Researcher: The target is the eukaryotic pre-rRNA-processing protein PNO1: MDTDVISPQQVELTAEEVKQNNDVEMKSEKPDFAPLKASELNGGKKEFRRVLIPPHRMTPLKNNWLKIYTPLVQHMKLQVKMNLKKKAVEIKSSKYTEDLGAIQKGHDFVRAFALGFEVEDAIALLRLDDLYIDTFEIKDVKTLHGDHLSRAIGRIAGKNGKTKFAIENASRTRIVVADTKIHVLGSYQNIRIAKNAISSLIMGSPPGKVYSHLRNVSSRIRERF

The starting design is a 63-residue minibinder: MRELTEEEKLEMIQSIYDEIGDIEEAMRIFLFRLSDERGQWLDHVEFVRLMKEFDEYLKRKQQ

Where do they meet?

Modeller: Every structure and outcome here is predicted by computation, not measured. The site runs from a helical stretch of the target, including K62, W65, L66, Y69, V73 and Q74, across strand residues Q79 to M82, to loop residues L84 and Y96. The binder's second helix presents E24, M27, R28, L31, F32, S35 and D36. The following loop supplies W41 and D43, and the third helix adds H44, V45 and F47.

Researcher: The starting design is our incumbent, the best so far, against which each step is judged. What does D43Y do?

Modeller: It ranks far worse. The binder's D43 lies against target Q79 and Y96, and with tyrosine there, no reliable arrangement of the complex emerges. The ring may be too bulky, or the loop may depend on aspartate for its shape, but there are no trustworthy new contacts to check.

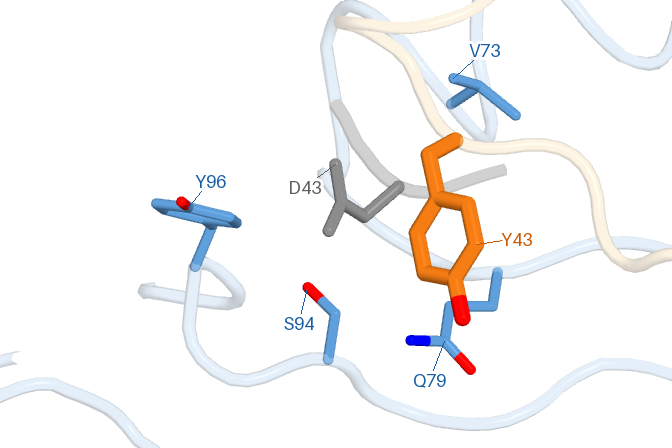
D43Y is shown near target V73, Q79, S94 and Y96, with the old side chain gray, the new one orange and target residues blue. The close-ups each come from a single predicted structure, whose polar contacts are dashed; the text goes by what most predictions agree on, which may be fewer bonds.

Researcher: How about L31F, in the second helix?

Modeller: That change ranks worse. Leucine rests against target Y69. Phenylalanine keeps that contact and reaches target L66, but the binder's E24 loses its own contact with L66. The larger side chain may shift how the helix sits.

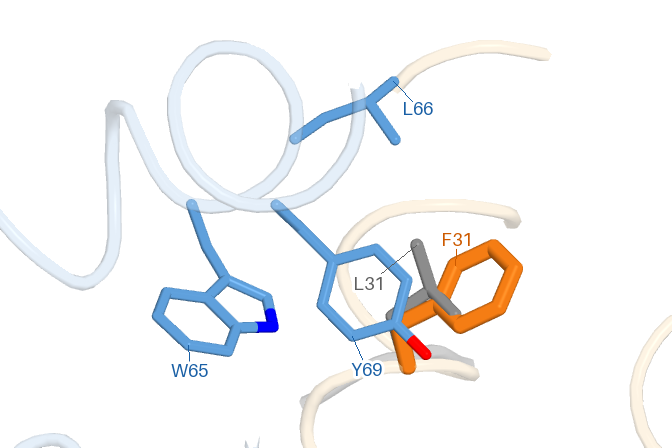
L31F is shown with target W65, L66 and Y69.

Researcher: And S35D, a turn further along?

Modeller: It is predicted to be tolerated, ranking about level, so the incumbent stays. Serine touches target K81 and M82, whereas aspartate touches K81 and hydrogen bonds to the M82 backbone. Binder L31 and F32 gain contact with target W65, while F32 leaves target L84. The gains and losses may cancel.

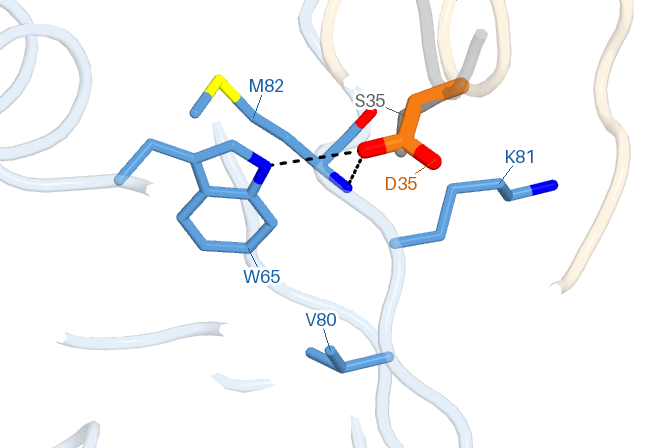
S35D appears beside target W65, V80, K81 and M82.

Researcher: Back in the loop, what happens with D43H?

Modeller: The design ranks far worse. As with tyrosine, the binder cannot be placed with confidence once the aspartate beside target Q79 and Y96 is gone. Aspartate often stabilizes the start of a helix, and this one directly precedes the third, so both rings might be removing structural support.

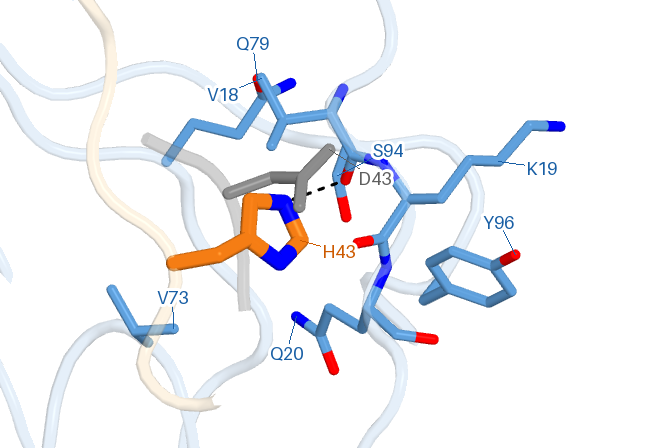
D43H is drawn with target residues including V73, Q79, S94 and Y96.

Researcher: What about F47V, in the third helix?

Modeller: It is predicted to be severely damaging. The binder's F47 lays its ring across Y69, V73 and Q74 of the target helix, and the valine variant yields no dependable complex. Valine is hydrophobic too, but probably too short to cover that surface.

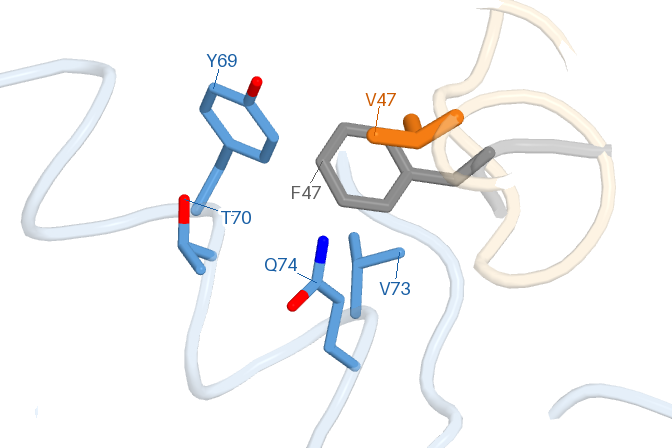
F47V is shown against target Y69, T70, V73 and Q74.

Researcher: How does F32D fare?

Modeller: It ranks far below the incumbent. Phenylalanine sits among target K62, M82 and L84, while aspartate only grazes L84. Binder R28 also loses its hold on target K62 and N63, and binder S35 leaves target M82. A short, charged group seems a poor match for this largely nonpolar patch, and the disruption spreads to its neighbours.

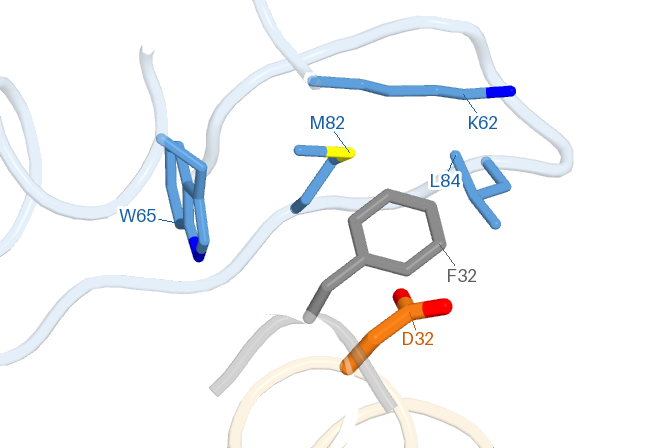
F32D appears with target K62, W65, M82 and L84.

Researcher: What does reversing a charge with R28E do?

Modeller: This step ranks worse. Arginine hydrogen bonds to the backbone of target K62 and contacts N63. Glutamate lies against target L66 instead, and binder H44 loses contact with target Q74. Glutamate cannot donate a hydrogen bond to a backbone carbonyl, which plausibly contributes to the drop.

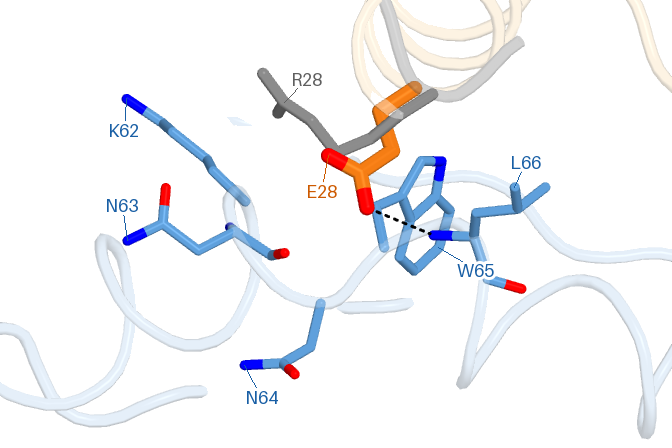
R28E is drawn beside target K62 through L66.

Researcher: And Q40W, in the loop?

Modeller: It is predicted to be damaging. Glutamine and tryptophan both merely brush target K81, so the contacts do not explain the result.

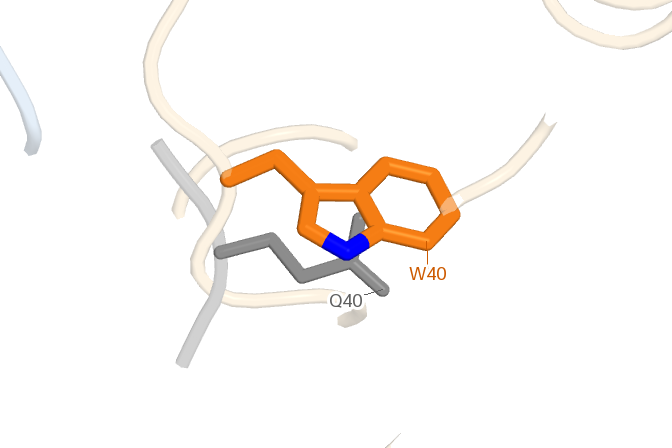
Q40W is shown with no target residue near enough to draw.

Researcher: Where does V45E rank?

Modeller: About level with the incumbent, which is kept. Glutamate leans on target Y96 as valine does, and binder H44 gains a contact with that tyrosine. The position apparently does not require a hydrophobic side chain.

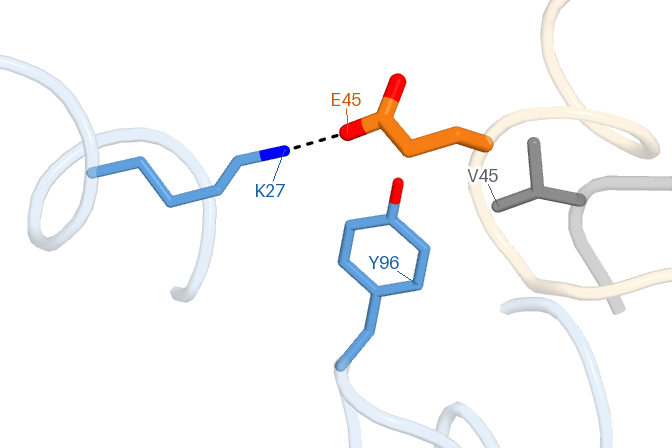
V45E appears with the target's K27 and Y96.

Researcher: What about M27K, in the binder's second helix?

Modeller: It ranks far better and becomes the incumbent. Methionine and lysine both lie against target L66, so that contact does not account for the gain. Lysine's hydrocarbon stem can cover a leucine while its charged tip stays in water, which might suit the edge of an interface, but that is conjecture.

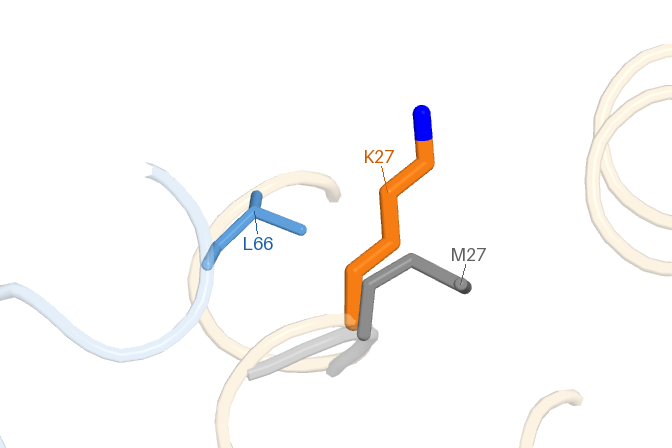
M27K is shown next to target L66.

Researcher: With M27K carried forward, what does F47Y do?

Modeller: The change is predicted to be tolerated, with too little difference to replace the incumbent. In this background, phenylalanine contacts target Y69, T70, V73 and Q74. Tyrosine keeps them all and adds a hydrogen bond to T70. The shared ring seems to be what matters, perhaps because the hydroxyl only trades a bond to water for one to the target.

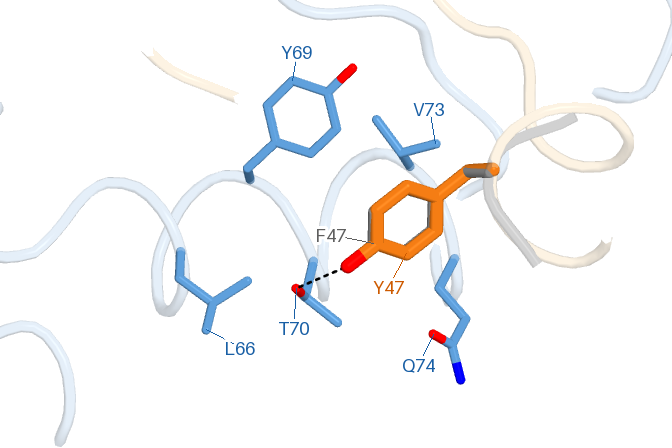
F47Y is drawn with target L66, Y69, T70, V73 and Q74.

Researcher: And F47N at the same position?

Modeller: That ranks far worse. Without the ring spanning target Y69, T70, V73 and Q74, the prediction settles on no credible binding mode. A small polar residue fares much like the small hydrophobic valine, while tyrosine holds level, suggesting a need for a broad aromatic face.

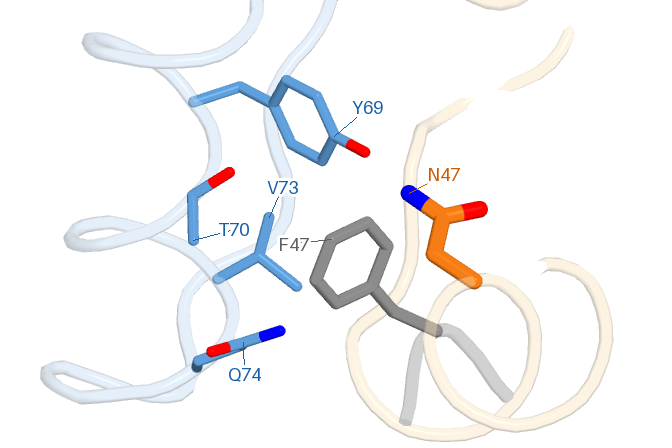
F47N appears beside target Y69, T70, V73 and Q74.

Researcher: How does R28H compare with the incumbent?

Modeller: It is predicted to be strongly damaging. Arginine here bonds to the backbone of target K62 and touches N63 and L66. Histidine retains only L66, and binder E24 loses its contact with that leucine. Both histidine and glutamate give up the backbone bond, so arginine's long reach and hydrogen bond donors probably matter together.

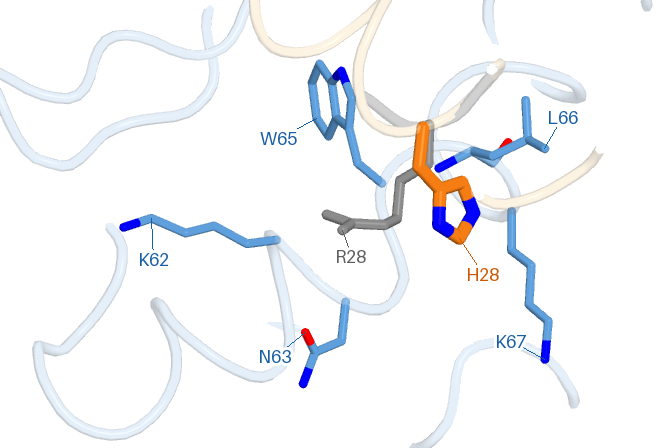
R28H is shown with target K62, N63, W65, L66 and K67.

Researcher: What comes of V45L?

Modeller: The ranking is essentially unchanged, and valine stays. Leucine maintains the contact with target Y96, while binder S35 gains a hydrogen bond to the backbone of target M82. Valine, glutamate and leucine all reach Y96, so this looks like a permissive position.

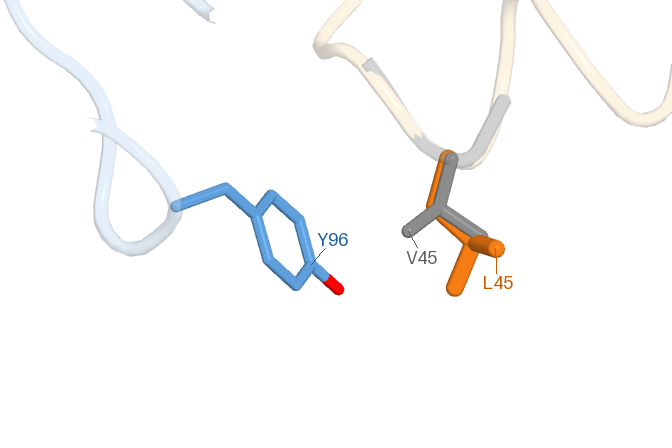
V45L is drawn against target Y96.

Researcher: What is the effect of W41R?

Modeller: It ranks worse. Tryptophan spreads from the binder's loop over target F48, Q79, V80, K81, E90 and K92. Arginine keeps much of that footprint and forms a salt bridge with E90, but loses F48 and brings its positive charge close to K81 and K92. Repulsion and the missing ring may outweigh the bridge. Elsewhere, the backbone of binder L42 bonds to target Y69, binder V48 replaces H44 against target Q74, and binder E24 leaves target L66.

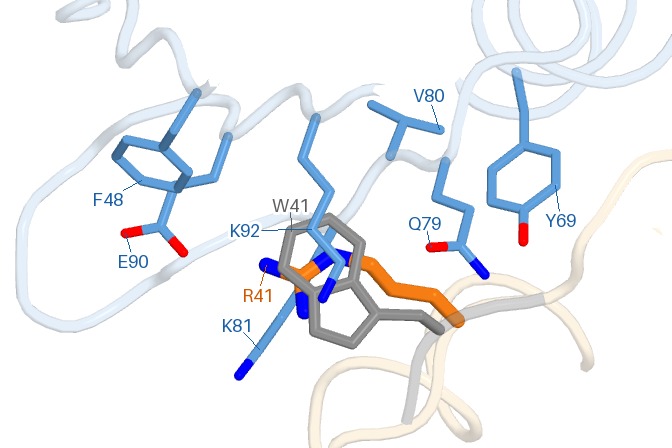
W41R appears among target F48, Y69, Q79, V80, K81, E90 and K92.

Researcher: And next door, L42R?

Modeller: This step is predicted to be highly damaging. Leucine only skims target Y69, V73, L78 and Q79, yet with arginine the binder's placement becomes uncertain. Such light contacts do not explain so large an effect. Leucine might brace the loop, or its mostly nonpolar surroundings might not accommodate a long, charged side chain.

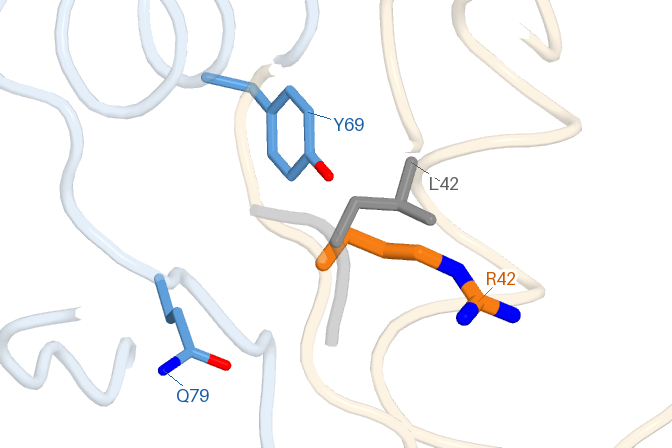
L42R is shown near target Y69 and Q79.

Researcher: What about D36S, in the second helix?

Modeller: It is predicted to be advantageous, and joins M27K in the incumbent. Aspartate touches only target L84, whereas serine meets both M82 and L84. Binder F32 trades target L84 for W65, the backbone of binder L31 hydrogen bonds to W65, and binder S35 swaps its packing against target M82 for a bond to that residue's backbone. A small, neutral side chain probably sits more easily beside methionine and leucine than a carboxylate does, letting the helix settle.

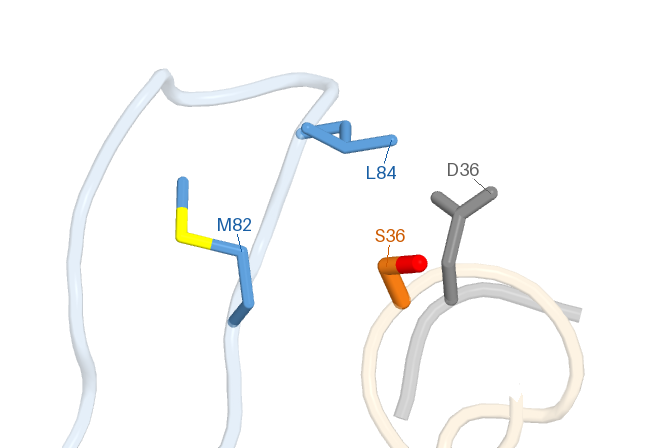
D36S is drawn with target M82 and L84.

Researcher: On that incumbent, how does S35L fare?

Modeller: It ranks far worse. Serine touches target K81 and bonds to the M82 backbone. Leucine keeps K81 and reaches target W65 and Y69, but its side chain cannot hydrogen bond. Binder L31 and F32 lose target W65, with F32 returning to L84, and binder H44 loses a bond to the backbone of target Q74. New backbone bonds from binder G39 to target K81 and binder L42 to target Y69 do not compensate. Since aspartate is tolerated in the starting design, the position seems to suit a small polar group.

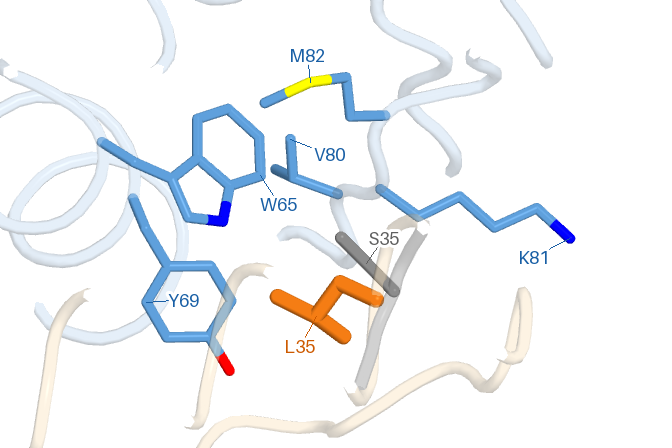
S35L appears with target W65, Y69, V80, K81 and M82.

Researcher: Which design is best overall?

Modeller: M27K/D36S, which ranks far better than the start and has a confidently predicted interface. Its sequence is: MRELTEEEKLEMIQSIYDEIGDIEEAKRIFLFRLSSERGQWLDHVEFVRLMKEFDEYLKRKQQ

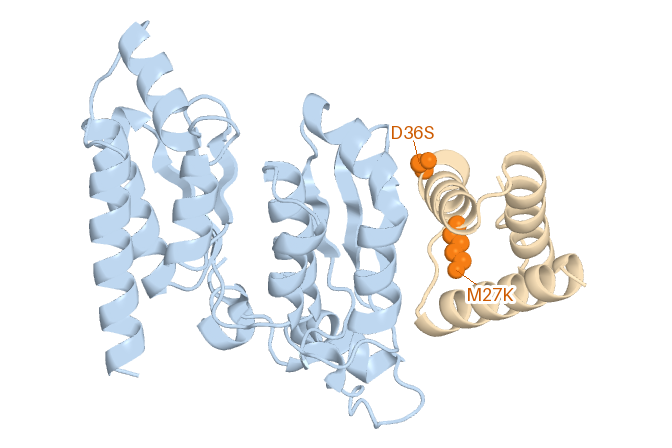
The whole final complex shows the target in pale blue and the binder in pale orange, with the M27K/D36S side chains as orange spheres.

Researcher: So what does this target want from a binder?

Modeller: The predictions favor aromatic anchors on the binder: F32 against target K62, W65 and M82, W41 across the target's strands, and phenylalanine or tyrosine at 47 along the target helix from Y69 to Q74. Around those, they favor binder R28 reaching the backbone of target K62, a small polar residue at 35 for the backbone of target M82, and serine over aspartate at 36. Lysine is strongly preferred to methionine at binder position 27, although the contacts leave the reason open. Binder L31, Q40, L42 and D43 outrank the alternatives tried, while position 45 accepts valine, leucine or glutamate.

They disfavor stripping the rings from the anchors, replacing binder R28 with shorter side chains, and adding bulk at binder positions 31, 35, 40 or 43. They also argue against acidic residues at 32 or 36, beside target M82 and L84, against arginine at 41, between the target's lysines, and against arginine at 42, however little that position appears to touch.